Client: My target is a hemerythrin-like domain-containing protein from Bacteroidota: MSQTTLSEKRVHMADLHSDHQLWLNTLRFCKDEIGIFDKRMEDIARRNTGREVMAELEHFQNRYIREREVIDELRHDIKQHENHLEKFAMDHPVASDHVLFTDHQGLRDRIHTFEKLYHELKVEFMRWLADRM

The starting minibinder is: DRKLIKLAILFLQDFAEALRKSGDSDASYILFIIRSYFSFIEVSEEDELSDAIREIFSGVISEEELDELIEEVKRIRRR

This is the structural model for those sequences.
């Protein structure tokens, strides 16, 4: 276990808070963006009566519904981890920060995976839309 | 691809409209929005992107914040 001063513990905890805020902002952006995509998809549905286009559109709509579920799960888990971090700091002022670091890395991996998969969906969707412009 | 660039611009316009309606004036969030479309925007001229950003986000943030935002976008895109 490495020796850590109280000042260094406060900087480390501030870094975790900073990451949590960045991740929550990313998820806010993705949710706002899906809202924009939904409006565009609704406009297409009103103007296009082709069965094949409608089937493809509904496929994208369902995928973005799933992304919203993932976003909500991640937001919940990040906020819960933030609450645990705050309580941990109050109850265990000298406790090791190794456990907090391990949990934080797990969240980081989940965020990275989400960002990768969401980006791939967005690229596919934008190319699908571009082909129909 | 020119169609992907046009589509990215249209989505940025949609974002700007949504921000105007909500009254949100956070320049760092606007930068985040713009950065998310960098991979779709293959623009040969830096001035063209800067002009588009100014036109799209005018009235969302102050002109001073917009100038600073555009300079930050240029800095990020340089290699």
């Amino acid at each position: 276990m490495s020796q850590t001063t109280l000042s260094e513990k406060r900087v480390h905890m501030a870094d975790l808070h900073s990451d949590h805020q960045l991740w929550l902002n990313t998820l806010r952006f993705c949710k706002d963006e899906i809202g924009i995509f939904d409006k565009r998809m609704e406009d297409i549905a009103r103007r296009n009566t082709g069965r094949e286009v409608m089937a493809e559109l509904e496929h994208f709509q369902n995928r973005y519904i799933r992304e919203r579920e993932v976003i909500d799960e991640l937001r919940h888990d990040i906020k819960q981890h933030e609450n645990h971090l705050e309580k941990f700091a109050m109850d265990h002022p000298v406790a090791s920060d190794h456990v907090l670091f391990t949990d934080h890395q797990g969240l980081r991996d989940r965020i990275h995976t989400f960002e990768k998969l969401y980006h791939e969906l967005k690229v596919e969707f934008m190319r699908w839309l571009a082909d129909r412009m | 691809d020119r169609k992907l660039i046009k589509l990215a611009i249209l989505f940025l316009q949609d974002f700007a409209e949504a921000l105007r309606k909500s009254g949100d004036s956070d320049a760092s969030y606007i930068l985040f929005i713009i950065r998310s479309y960098f991979s779709f925007i293959e623009v040969s001229e830096e001035d063209e992107l800067s002009d588009a950003i100014r036109e799209i986000f005018s009235g969302v943030i102050s002109e001073e914040e917009l100038d600073e935002l555009i300079e930050e976008v240029k800095r990020i895109r340089r290699r």

Where do they meet?

Consultant: Binder helices 1 and 2 cover a mostly helical site. The target's Phe29, Ile36, Phe37, Met126 and Leu129 form a hydrophobic patch, bordered by charged Arg28, Asp32, Glu33 and Lys122. Every structure and binding effect we discuss is computed, not measured.

Client: The first design has L4M and F32I. Binder Leu4 touches the target's Met126, Arg127 and Ala130, and Phe32 its Thr26 and Phe29. Does predicted binding improve?

Consultant: Yes, and this becomes the incumbent, the design we build on and compare against. Met4 keeps the same partners, while Ile32 touches only target Phe29. The contacts don't explain the gain or single out either mutation.

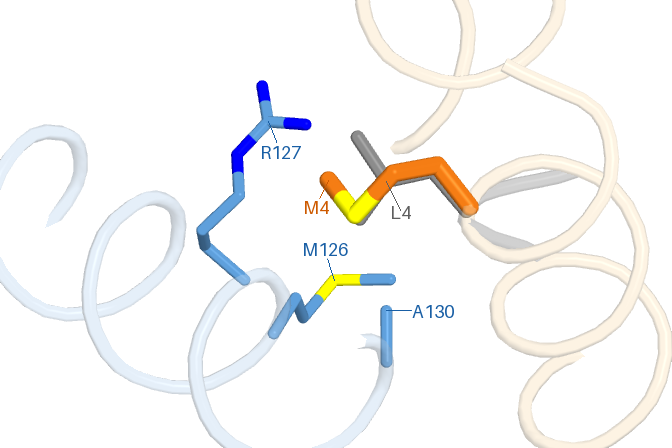
L4M beside target Met126, Arg127 and Ala130, with the old side chain gray, the new orange and the target blue. Throughout, dashed lines are the polar contacts of just the one model drawn; the text follows the consensus of the predictions, so the two can differ.

Client: Take F11Y with S36I. Binder Phe11 nestles among target Ile36, Phe37, Arg40, Met126 and Leu129; Ser36 touches target Phe29 and hydrogen-bonds to Lys122. Better, worse or the same?

Consultant: Far worse in the prediction, with no reliable bound arrangement. Burying a hydroxyl among oily residues may be costly, as may losing the serine's side-chain hydrogen bond.

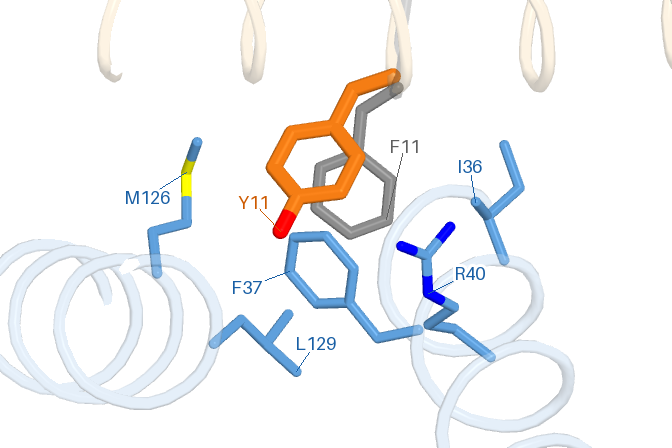
F11Y laid onto the earlier design's pose, amid target Ile36, Phe37, Arg40, Met126 and Leu129.

Client: Are S22A and F40A worse than the incumbent? Binder Ser22 has no consistent partner, and Phe40 lies against target Lys122, Val123 and Met126.

Consultant: No, predicted binding is about equivalent, so the incumbent stays. Ala40 reaches only target Met126, suggesting the ring is dispensable.

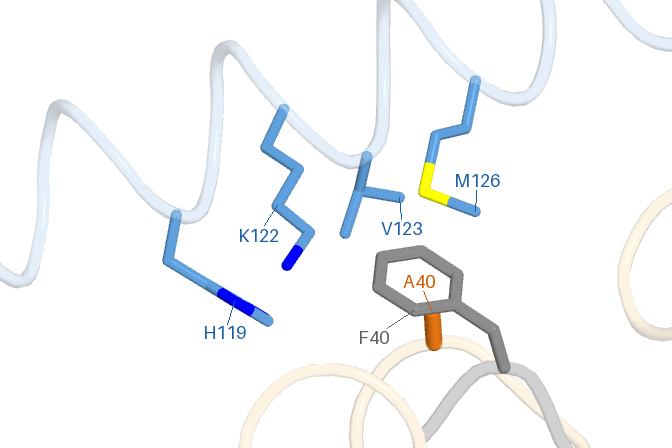
F40A near target His119, Lys122, Val123 and Met126.

Client: Should F15Y with F40M go into affinity maturation? Besides Phe40, that replaces binder Phe15, which rests on target Phe29, Asp32, Glu33 and Ile36.

Consultant: No, the pair seems to undermine predicted binding. Both keep their partners, and Tyr15 adds hydrogen bonds to the target backbone at Phe29 and Glu33. Those may not repay stripping water from its hydroxyl. Binder Met4 also loses target Ala130.

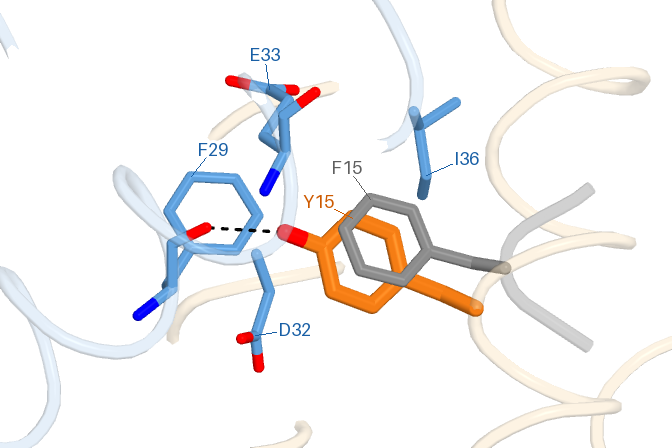
F15Y beside target Phe29, Asp32, Glu33 and Ile36.

Client: Is the effect of F15M with Y29K positive, negative or null? Binder Tyr29 leans on target Arg28 and Phe29 and hydrogen-bonds to Asp32.

Consultant: Negative for predicted affinity. Met15 loses target Asp32, while Lys29 gives up the tyrosine's contacts and brings positive charge near target Arg28, probably causing repulsion.

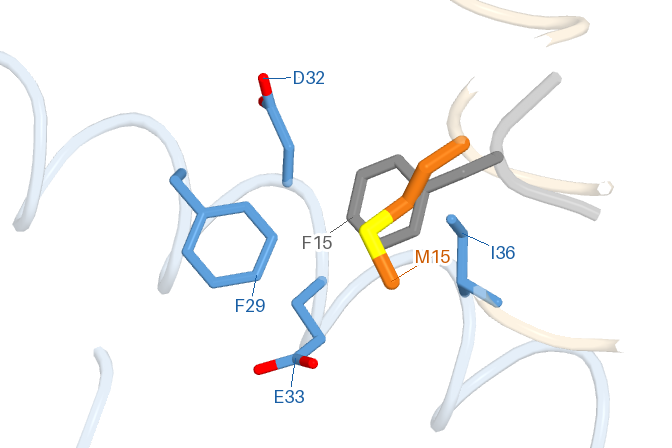
F15M beside target Phe29, Asp32, Glu33 and Ile36.

Client: Do A8L and Y29R improve binding? They replace that same tyrosine and binder Ala8, which just grazes target Met126.

Consultant: No, modelled binding worsens. Leu8 still only grazes Met126. Arg29 touches target Arg28 but loses Phe29 and Asp32, and like charges are again a plausible problem.

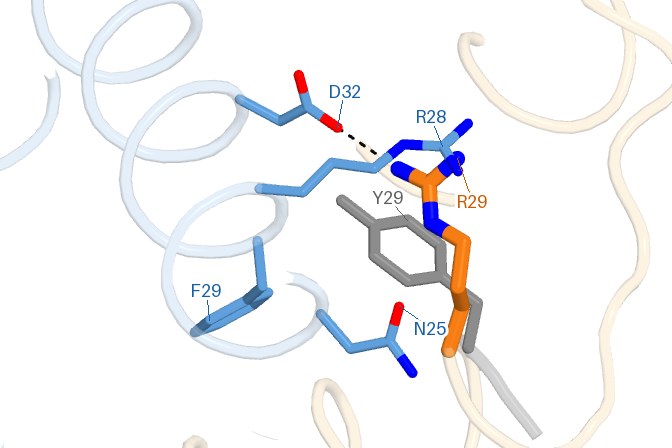
Y29R near target Asn25, Arg28, Phe29 and Asp32.

Client: How does D14W with I33H compare? Binder Asp14 touches target Ile36, and Ile33 touches target Phe29.

Consultant: It is predicted to be far worse, and no dependable pose emerges. Tryptophan may crowd the site, or polar histidine may suit the target's ring poorly.

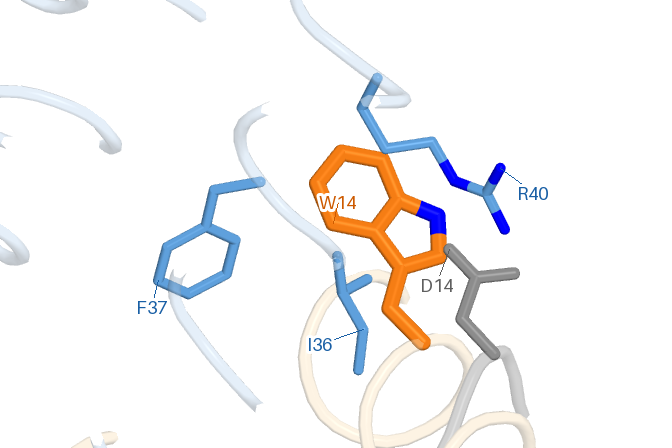
D14W near target Ile36, Phe37 and Arg40.

Client: Is M4Y with A8W worse? Binder Met4 spans target Met126, Arg127 and Ala130, and Ala8 skims Met126.

Consultant: Yes, by prediction. Trp8 now presses against target Met126, but Tyr4 loses it. Two bulky rings may compete for limited room.

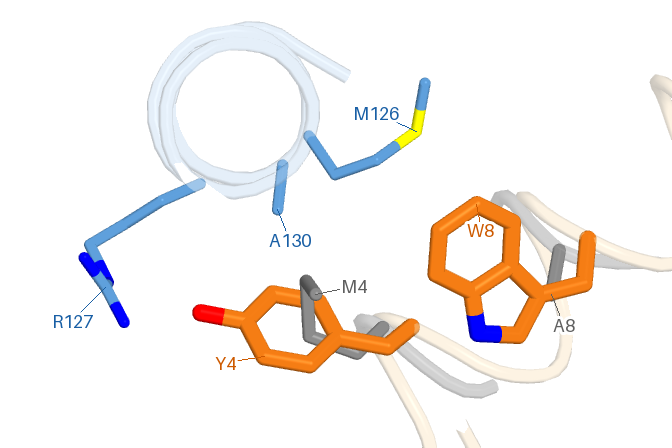
M4Y and A8W beside target Met126, Arg127 and Ala130.

Client: Should A8V with I32S go forward? Binder Ala8 is marginal, while Ile32 sits against target Phe29.

Consultant: Optional, since predicted binding seems unaffected; the incumbent stays. Val8 only brushes target Met126, and Ser32 only brushes Phe29. Neither position looks essential in this design.

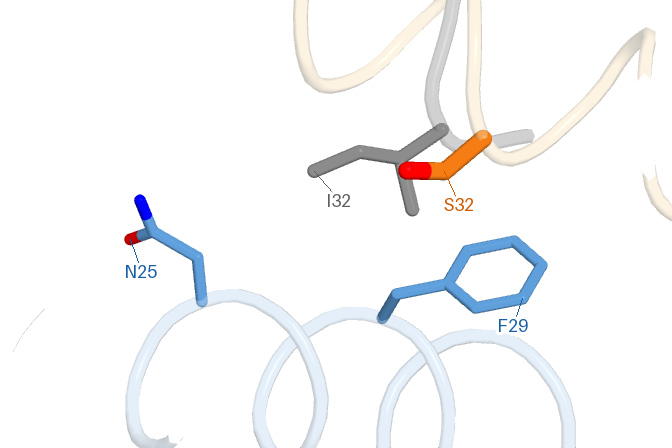
I32S near target Asn25 and Phe29.

Client: What is the effect of D14I with F15L? Both original binder residues touch target Ile36, and Phe15 also covers Phe29, Asp32 and Glu33.

Consultant: Strongly negative in the model, leaving no trustworthy pose. Leucine may fill the ring's space poorly, or losing aspartate's charge near target Arg40 may matter.

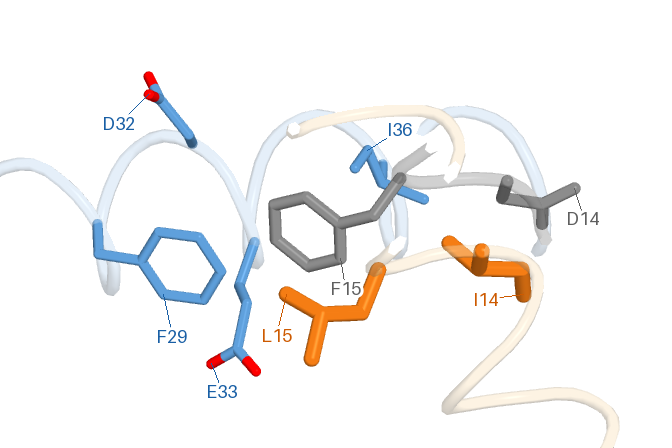
F15L and D14I near target Phe29, Asp32, Glu33 and Ile36.

Client: Does A8L with F15R help, replacing the binder's peripheral alanine and the ring between target Phe29 and Ile36?

Consultant: No, predicted binding is worse. Leu8 hardly reaches target Met126. Arg15 loses target Asp32 and forms no salt bridge despite the nearby acids, so its charge may go uncompensated. Binder Tyr37 also loses target Lys122 and Met126.

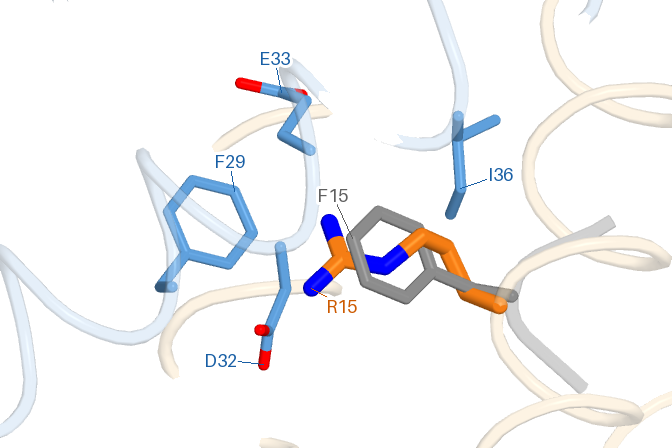
F15R beside target Phe29, Asp32, Glu33 and Ile36.

Client: Where does M4L with Y29F stand? Binder Met4 meets target Met126, Arg127 and Ala130; Tyr29 meets Arg28, Phe29 and Asp32.

Consultant: About the same in predicted binding, so neither is adopted. Leu4 keeps its partners. Binder Phe29 keeps the packing without the hydrogen bond to target Asp32, suggesting the ring matters more than the hydroxyl.

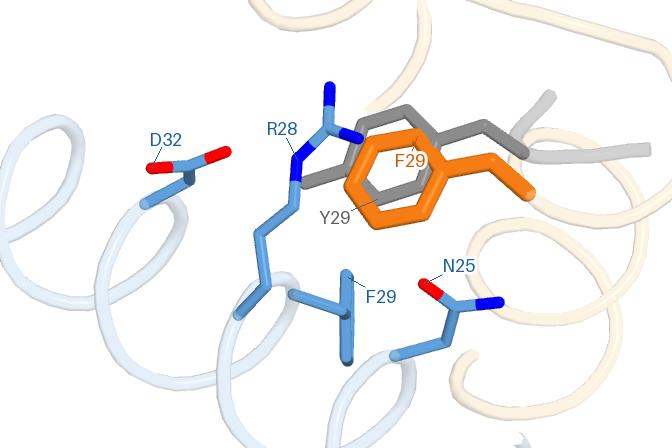
Y29F near target Asn25, Arg28, Phe29 and Asp32.

Client: Is S39L with F40A worse than the incumbent? Binder Ser39 skims target His119, and Phe40 covers Lys122, Val123 and Met126.

Consultant: No, it is predicted to be better and becomes the incumbent. Leu39 hydrogen-bonds through its backbone to target His119, while Ala40 makes only glancing contacts. Elsewhere, binder Lys3 gains target Met133, Asp24 a salt bridge to Arg28, and Ser28 a hydrogen bond to Asn25. The helix may settle differently. F40A was neutral alongside S22A, which hints at Leu39 or the combination without isolating either.

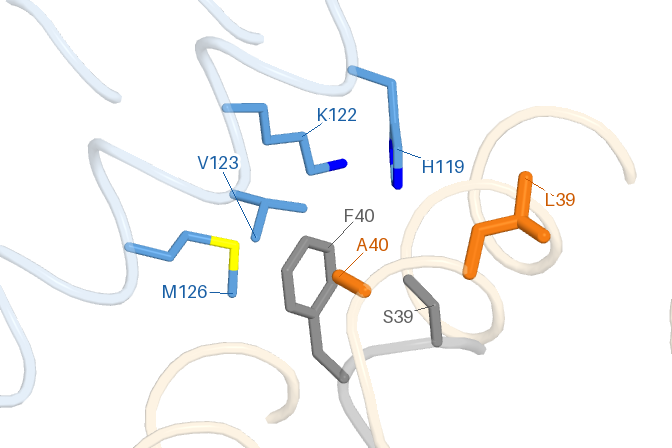
F40A and S39L near target His119, Lys122, Val123 and Met126.

Client: Should F15I with I32T go forward? Binder Phe15 has its usual partners, and Ile32 now touches target Leu22, Asn25, Thr26 and Phe29.

Consultant: No, they appear to weaken modelled binding. Ile15 keeps only target Phe29 and Ile36, Thr32 only Phe29, and the bond to His119 disappears. Smaller side chains probably cover this surface less well.

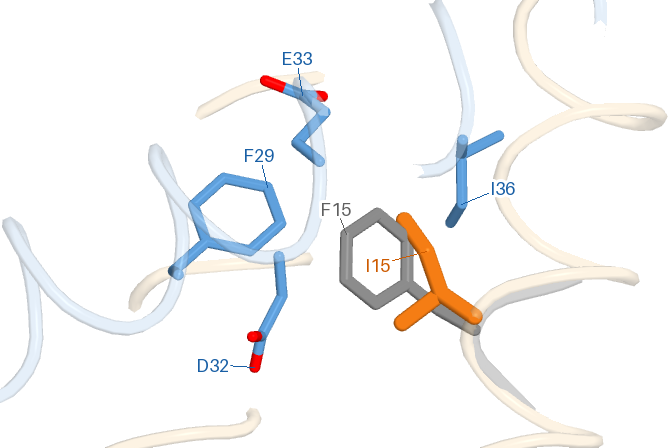
F15I near target Phe29, Asp32, Glu33 and Ile36.

Client: What effect has I32M with A40R? Alongside Ile32, that changes binder Ala40, which lightly touches target His119, Val123 and Met126.

Consultant: A negative one on computed affinity. Met32 loses target Leu22, and the hydrogen bonds to Asn25 and His119 go. Arg40 on the binder touches target Met126 and Lys122, whose positive charge likely repels it.

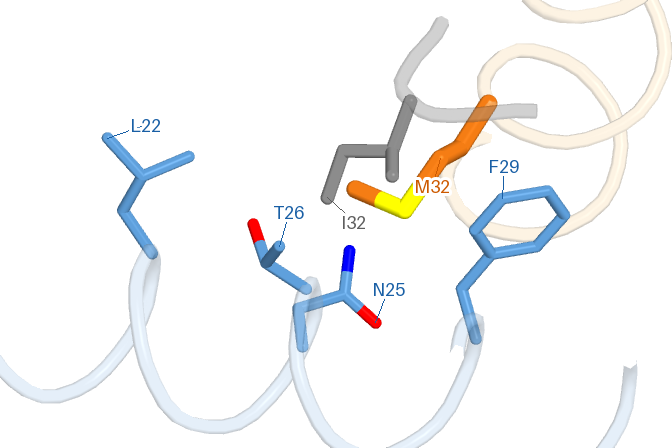
I32M near target Leu22, Asn25, Thr26 and Phe29.

Client: Do F11M and F15W improve binding? Binder Phe11 contacts target Ile36, Phe37, Met126 and Leu129, with Phe15 adjoining it at Ile36.

Consultant: No, the prediction worsens. Trp15 keeps the old partners, but Met11 retains only target Phe37, suggesting it underfills the hydrophobic patch. The tryptophan's bulk could also contribute.

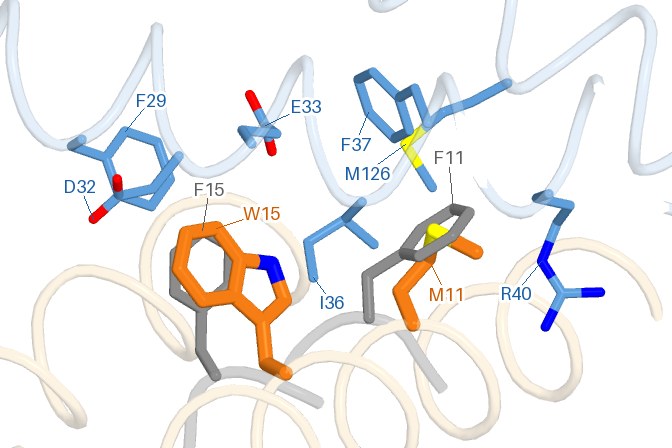
F15W and F11M among target Phe29, Asp32, Glu33, Ile36, Phe37, Arg40 and Met126.

Client: And F11S with Y37M, better, worse or the same? Besides Phe11, that replaces binder Tyr37, which touches target Phe29, Lys122 and Met126 and hydrogen-bonds to Glu33.

Consultant: Far worse by prediction, without a credible bound structure. Serine probably leaves a cavity, and methionine cannot replace the tyrosine's hydroxyl.

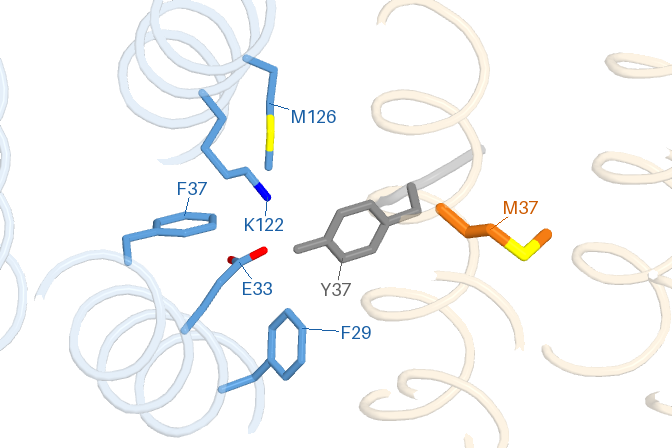
Y37M near target Phe29, Glu33, Phe37, Lys122 and Met126.

Client: Which design is best overall?

Consultant: The one carrying L4M, F32I, S39L and F40A, predicted to bind better than the start, with a confidently modelled interface: DRKMIKLAILFLQDFAEALRKSGDSDASYILIIIRSYFLAIEVSEEDELSDAIREIFSGVISEEELDELIEEVKRIRRR

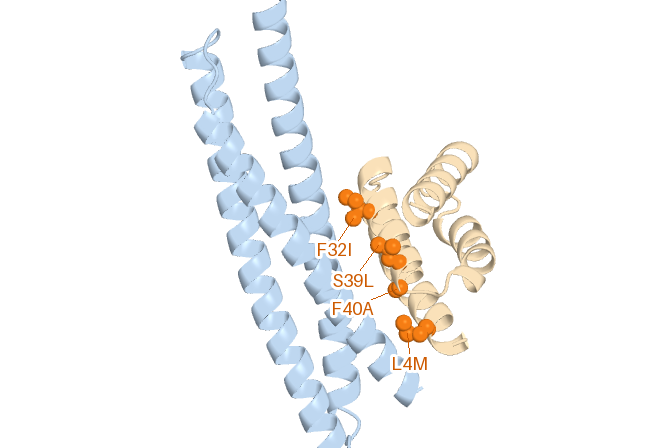
The final complex, target pale blue and binder pale orange, with side chains that differ from the start as orange spheres.

Client: So what does this target want?

Consultant: The predictions favor a hydrophobic center: binder Phe11 and Phe15 around target Ile36, Leu7 against target Met126 and Leu129, and Ile33 and Tyr37 against target Phe29. Every design replacing Phe11 or Phe15 fares worse, though mutations always come paired, so individual blame is uncertain.

Around that center, they favor methionine or leucine at binder position 4, an aromatic ring at 29, Ile32, and Leu39 with Ala40. Keep the binder's Asp14, Ser36 for its bond to target Lys122, and Tyr37's hydroxyl for target Glu33. Avoid bulk at binder position 8, polar replacements in the center, and positive charge at 29 or 40, facing target Arg28 and Lys122.